User: The target is 30S ribosomal protein S25e from a Thermoprotei archaeon.

Target sequence: MGGTKKKTISQMEKQQKLKERKEKEKAERERRKREEKEQRDRSVKMVAASEEQIKIIEQEALNNGYVTPYTVASKLNVRLSVAKILLRDAEARGVIRLVSKSPRAIIYAPAKVAVAASAK

Starting binder sequence: SMFVRAAVRLARAMKRRGRRNMAESFRHMLDDIRNGRYPDDEPDPGVSDEMMMRWLRDAIRALRRILAQ

Model: All structures and binding effects discussed here are computed predictions, not measurements.

User: The first round is R19E, in a binder loop. What happens?

Model: R19 has no assignable partners, because the starting binder has no reliable placement on the target. The mutation ranks worse and is dropped. The placement stays uncertain, so contacts cannot explain the cost of reversing this charge.

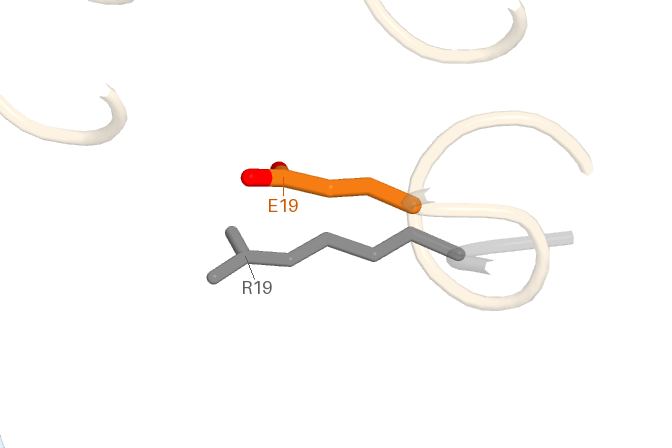
R19E, with the old binder overlaid on the new pose, the old side chain gray and the new one orange; target residues, otherwise blue, are too distant to appear. Each close-up shows one of several predicted models, with close polar atoms joined by dashes; a bond that most other predictions lack is treated as absent in the text.

User: What about R19G, which removes that side chain?

Model: Starting from the same unplaced arginine, computed binding goes down again. Glycine yields no dependable pose either. Both replacements remove a positive charge, which may matter, but no contact supports that idea.

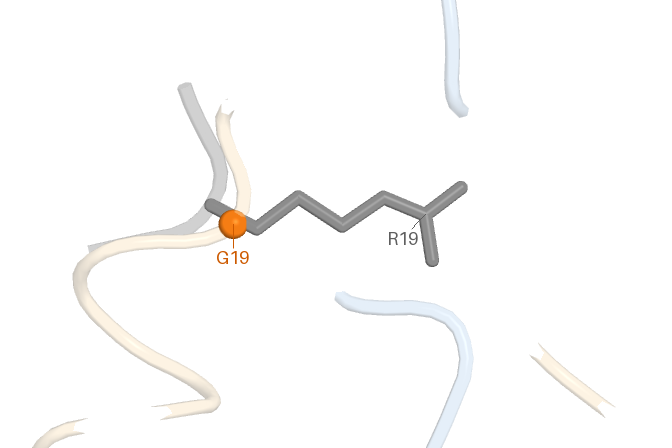
R19G, with the old binder overlaid on the new pose and no target residue in range.

User: How does M22E fare, in the binder's second helix?

Model: M22 has no established contacts in the baseline, the best design so far. Glutamate is predicted to be damaging. The binder remains unplaced, so the reason is unclear.

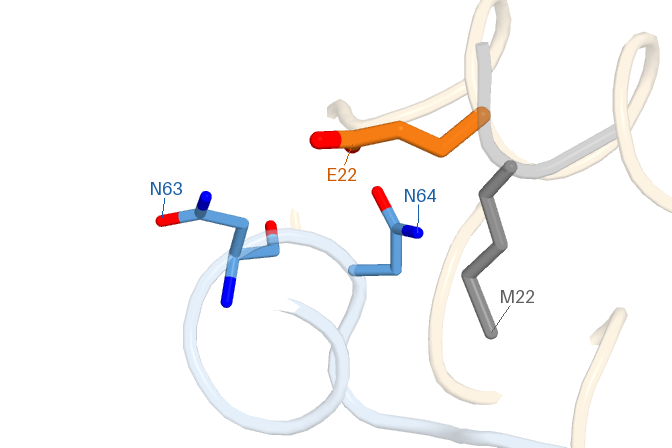
M22E near target N63 and N64, with the old binder overlaid on the new pose.

User: And F26Y in helix 2 together with M52L in helix 3?

Model: Neither original residue has a known partner. The pair ranks worse than the baseline. No trustworthy pose emerges, and the effects of the added hydroxyl and the branched leucine cannot be separated.

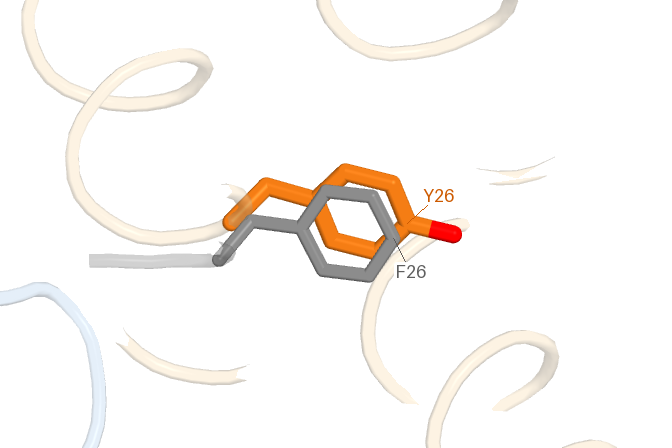
F26Y, with the old binder overlaid on the new pose and no target residue near enough to draw.

User: What does I66H do, near the end of helix 3?

Model: What I66 touches is unresolved at this stage. With histidine, computed binding goes down. The mutation trades a hydrophobic side chain for a more polar ring, but there is no settled interface to interpret.

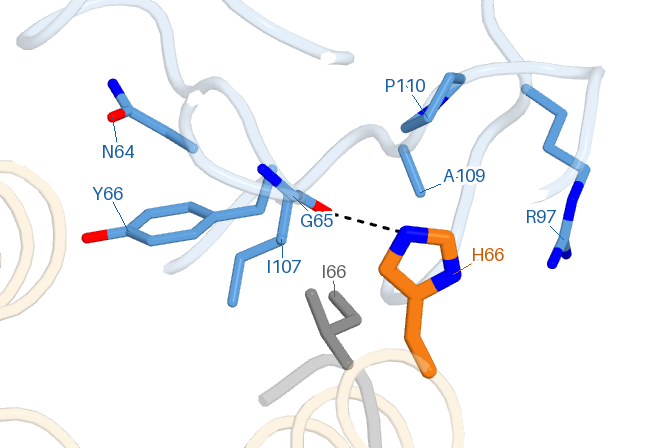
I66H with nearby target residues, including Y66, R97, I107 and A109.

User: I33V shortens a helix 2 side chain by one carbon. Does it matter?

Model: I33 also lacks defined partners. Valine is predicted to be tolerated, ranking about the same. The pose is still uncertain, and the baseline keeps isoleucine.

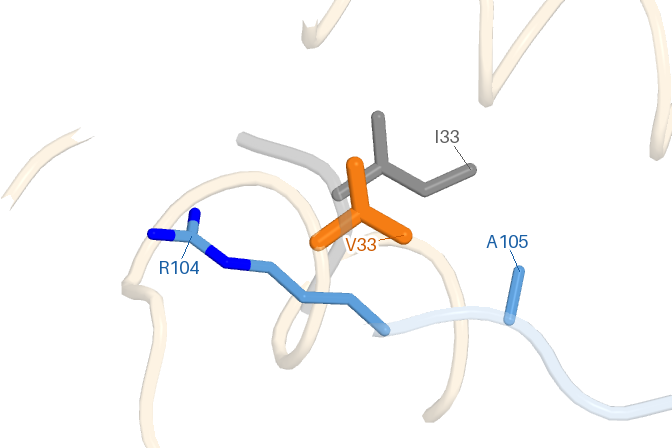
I33V with target R104 and A105.

User: Back at binder position 22, what about M22T?

Model: The methionine's contacts are still unknown, and the mutant ranks worse. It has no reliable pose. Threonine and glutamate both give up methionine's flexible, nonpolar chain, which is a possible common cause.

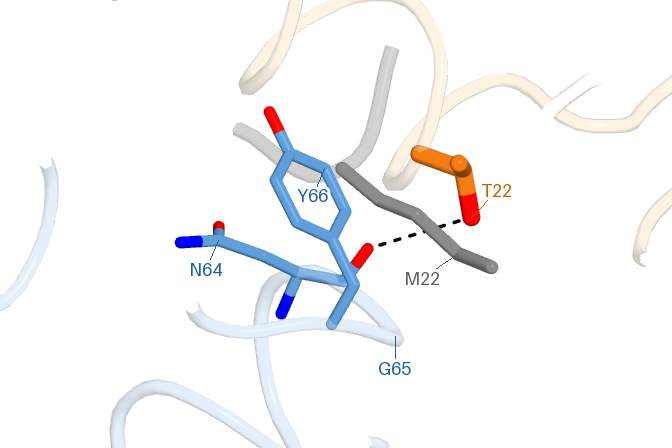
M22T with target N64, G65 and Y66.

User: What comes of A59I, in helix 3?

Model: A59 has no assignable contact. The mutation is predicted to be advantageous and becomes the baseline. The binder now adopts a defined pose, with I59 grazing target A105 and I107. A larger hydrophobic side chain plausibly reaches a nonpolar patch that alanine cannot, though the contact is light.

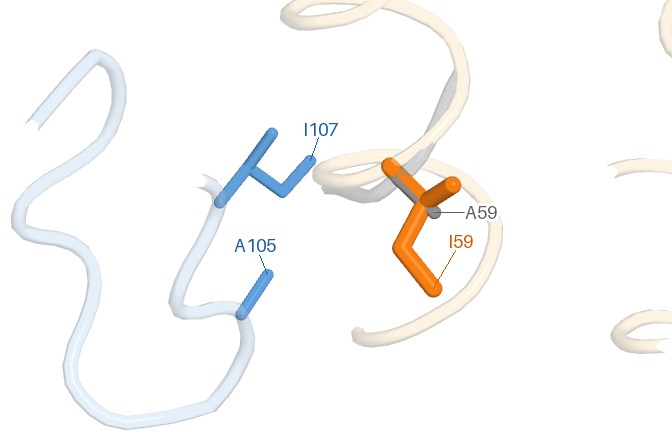
A59I beside target A105 and I107, with the old binder overlaid on the new pose.

User: And V47M, in the loop before helix 3?

Model: V47 makes no consistent contact with the target. Computed binding goes up, so methionine is carried forward. M47 has no lasting partner either, but binder D58 now rests against target S102, and binder I66 against target A109. The benefit seems indirect, perhaps through the seating of helix 3.

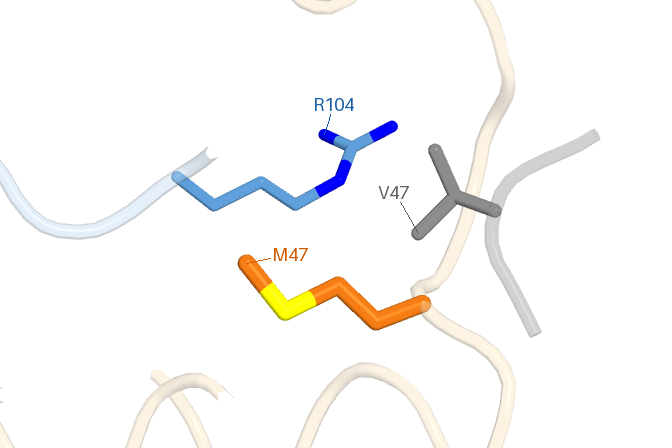
V47M with target R104.

User: How do P39N and D44L do together in that loop?

Model: P39 lies against target Y70 and L80, while D44 has no regular partner. The pair ranks better, and both join the baseline. N39 only brushes target L80 and L44 finds no stable contact, but binder M29 gains packing against target T71. The altered loop may let helix 2 settle differently, although neither mutation can be credited alone.

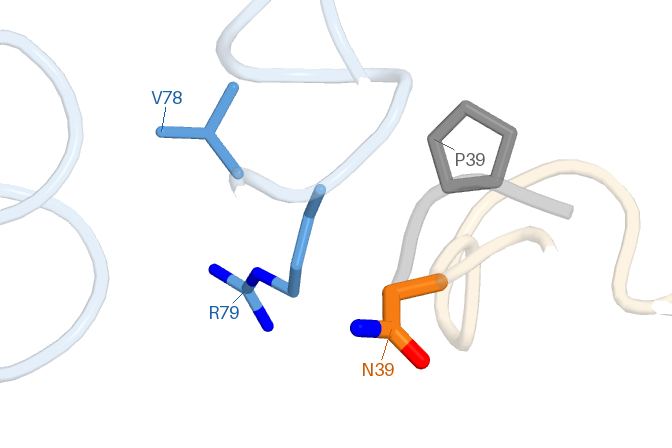
P39N near target V78 and R79, with the old binder overlaid on the new pose.

User: What about N21H, early in helix 2?

Model: N21 makes glancing contact with target N63 and N64. Histidine is predicted to be damaging, so asparagine stays. H21 sits more firmly against N63 but no longer reaches N64. The ring may suit this polar edge less well than a small amide does.

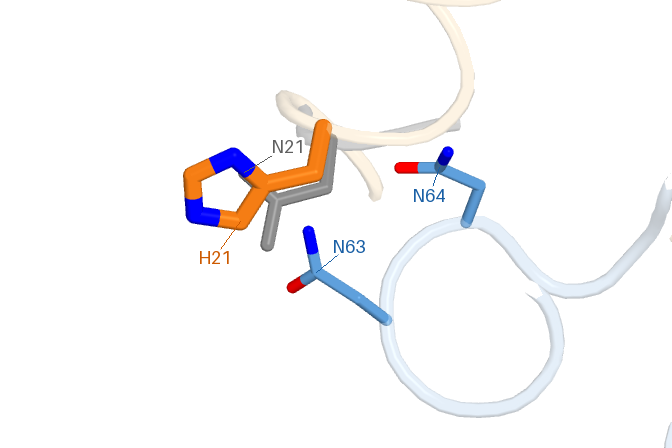
N21H beside target N63 and N64.

User: One helical turn along, what does S25D do?

Model: S25 nestles against target N64 and Y66 and hydrogen-bonds to both, with a backbone hydrogen bond to Y66 as well. Computed binding goes down sharply, and the mutation is discarded. The binder loses its defined pose. This snug polar site probably has little room for a larger side chain, and burying a charge could add to the cost.

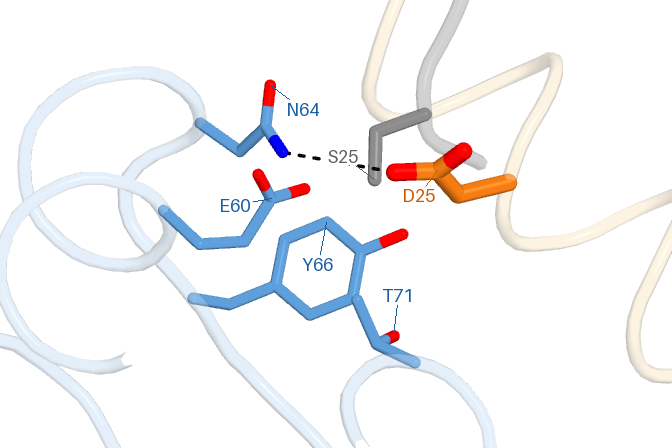
S25D with target E60, N64, Y66 and T71.

User: And S25T, combined with R65G in helix 3?

Model: S25 holds those same bonds to target N64 and Y66, while R65 just reaches target V99. This variant ranks far worse. It cannot be placed reliably. Threonine keeps a hydroxyl, but its extra methyl may crowd the site, and glycine may loosen helix 3. Either or both could be responsible.

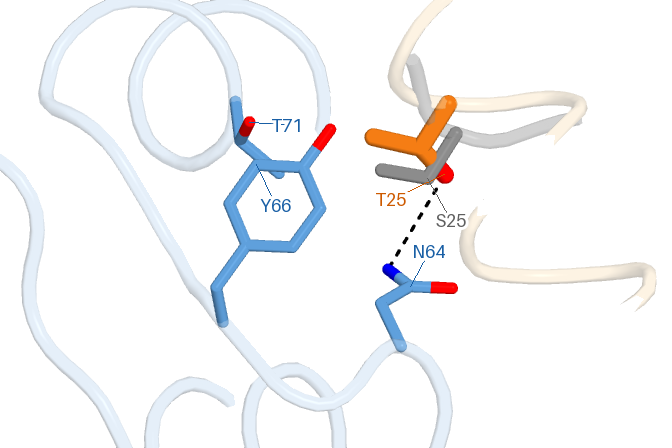
S25T with target N64, Y66 and T71.

User: What happens with L44Y plus I66M?

Model: L44 has no persistent target contact, and I66 leans on target V99. Together the mutations are predicted to be damaging, and neither is kept. Y44 meets target Y70, and M66 touches target Y66 and V99. Binder D58 gains a salt bridge to target R104, and binder L63 reaches target I107. However, binder A62 loses its packing with I107, and binder Q69 its hydrogen bond to target R97. Those losses may outweigh the gains, but the contacts alone do not settle it.

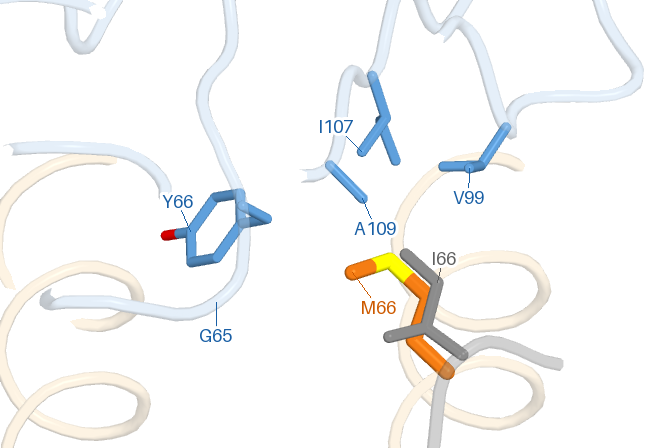
I66M among target G65, Y66, V99, I107 and A109.

User: How about W55M and I59M, both in helix 3?

Model: W55 lies against target Y70, R104 and A105 and hydrogen-bonds to the R104 backbone. I59 contacts target A105 and I107. Computed binding goes up, making this the new baseline. M55 touches the tryptophan's former partners only lightly, while M59 spans target Y70 and I107. Binder A62 gains contact with target S100, and binder L63 with I107. The two flexible side chains may jointly let the helix seat better, offsetting the lost hydrogen bond.

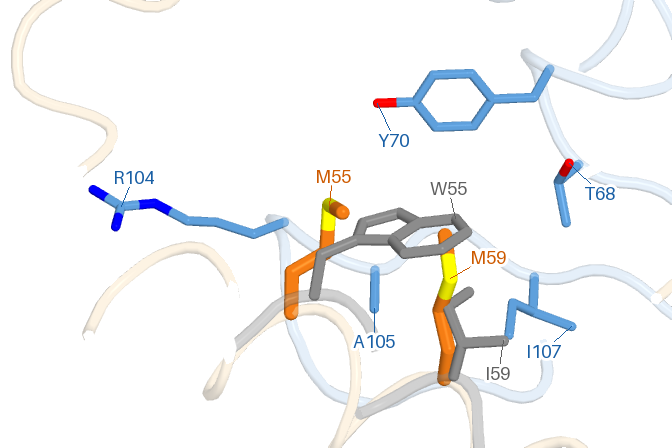
W55M and I59M with target T68, Y70, R104, A105 and I107.

User: What does M22L do in this baseline?

Model: M22 now rests against target N64 and Y66. Leucine is predicted to be severely damaging and is rejected. The pose becomes uncertain. Since glutamate and threonine also rank worse in their rounds, the position seems to need methionine's reach and unbranched shape, beyond simple hydrophobicity.

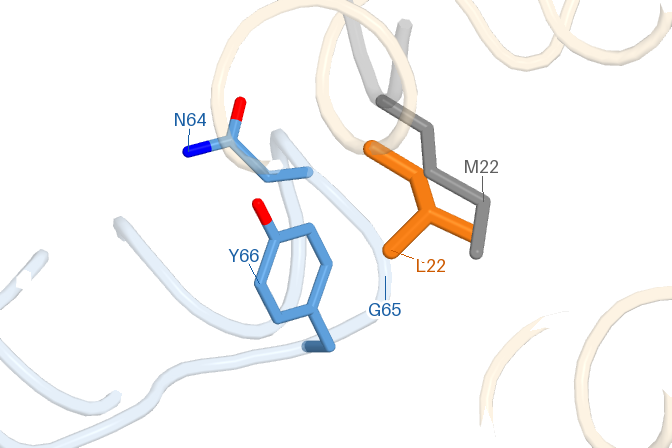
M22L near target N64, G65 and Y66, with the variant overlaid on the earlier pose.

User: And L63W, in helix 3?

Model: L63 is tucked against target Y66 and I107. The mutant ranks far worse, so leucine remains. No dependable pose survives, probably because the bulky indole cannot fit where leucine does.

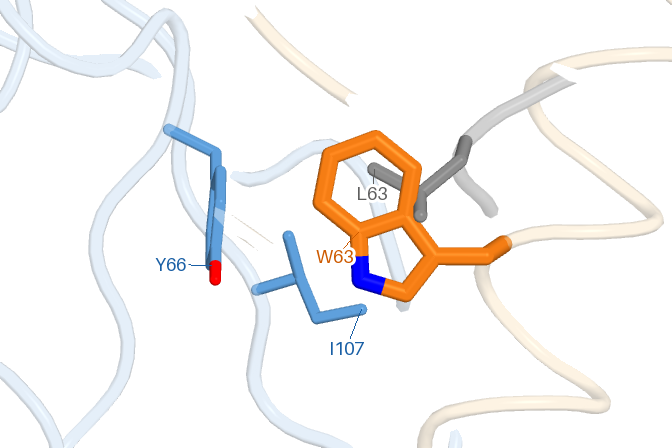
L63W beside target Y66 and I107.

User: What about two phenylalanines, M22F and R65F?

Model: M22 contacts target N64 and Y66, and R65 now hydrogen-bonds to the backbone of target V99. Computed binding goes down steeply, and the baseline stands. The variant has no settled placement. A rigid ring may fit position 22 poorly, and phenylalanine's side chain cannot donate a hydrogen bond at 65, but this round isolates neither effect.

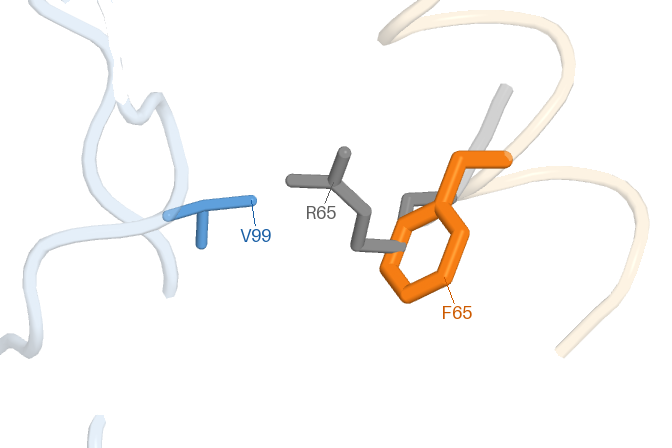
R65F near target V99, with the variant overlaid on the earlier pose.

User: How does P43D fare, in the loop between helices 2 and 3?

Model: P43 has no sustained contact with the target. Aspartate is predicted to be advantageous and is kept. D43 skims target S81 and K84. Binder D41 now presses against target L80 and hydrogen-bonds to its backbone, and binder M55 settles onto target A105, while binder M29 loses contact with target Y66. Removing proline may let the loop reshape, and attraction to the positive K84 could help.

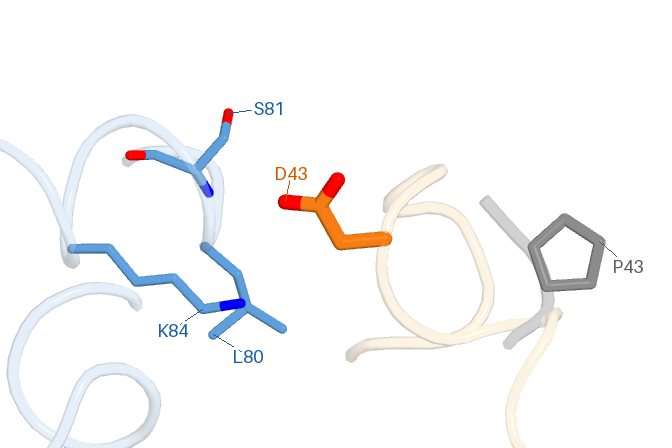
P43D near target L80, S81 and K84, with the old binder overlaid on the new pose.

User: Which design is best overall?

Model: It carries P39N, P43D, D44L, V47M, W55M and A59M, the last by way of isoleucine. It ranks far better than the start, and its interface is predicted with confidence.

Final binder sequence: SMFVRAAVRLARAMKRRGRRNMAESFRHMLDDIRNGRYNDDEDLPGMSDEMMMRMLRDMIRALRRILAQ

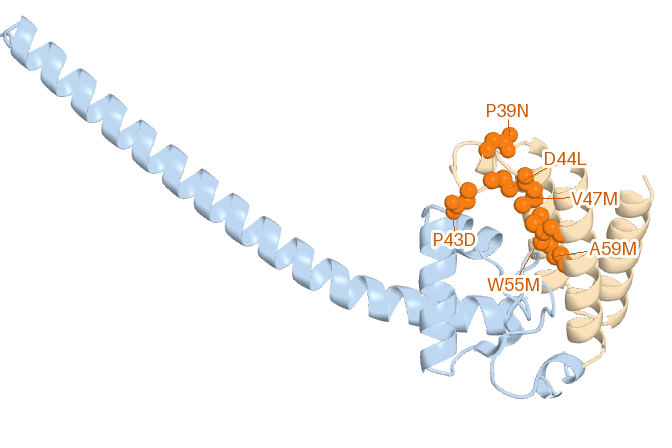
The final complex, with the target pale blue, the binder pale orange and side chains that differ from the start as orange spheres.

User: What does this target want from a binder?

Model: The predictions favor two helices with closely fitted side chains around target Y66, Y70 and I107. On binder helix 2, they favor slender methionine at 22 and small, hydrogen-bonding serine at 25, both against target N64 and Y66. Binder M29 and I33 add nonpolar cover for target Y70.

On helix 3, they favor medium-sized hydrophobic residues: the M55 and M59 pair across target Y70, A105 and I107, L63 against Y66 and I107, and I66 against V99 and A109. Hydrogen bonds border this patch, from binder D58 to target S102, R65 to the V99 backbone, and Q69 to R97.

The connecting loop also contributes, with binder R37 bonding to target S74, and binder Y38, D41 and L44 gathering around target L80. Aspartate is favored over proline at binder position 43, and loop mutations can improve predicted binding with little direct contact.

The predictions argue against replacing binder M22 or S25, putting tryptophan at 63, or putting histidine at 21 or 66. Keeping R65 is prudent, though its replacements appear only in paired mutations. Overall, they favor side chains that appear to let both helices sit well, even over alternatives that make additional local contacts.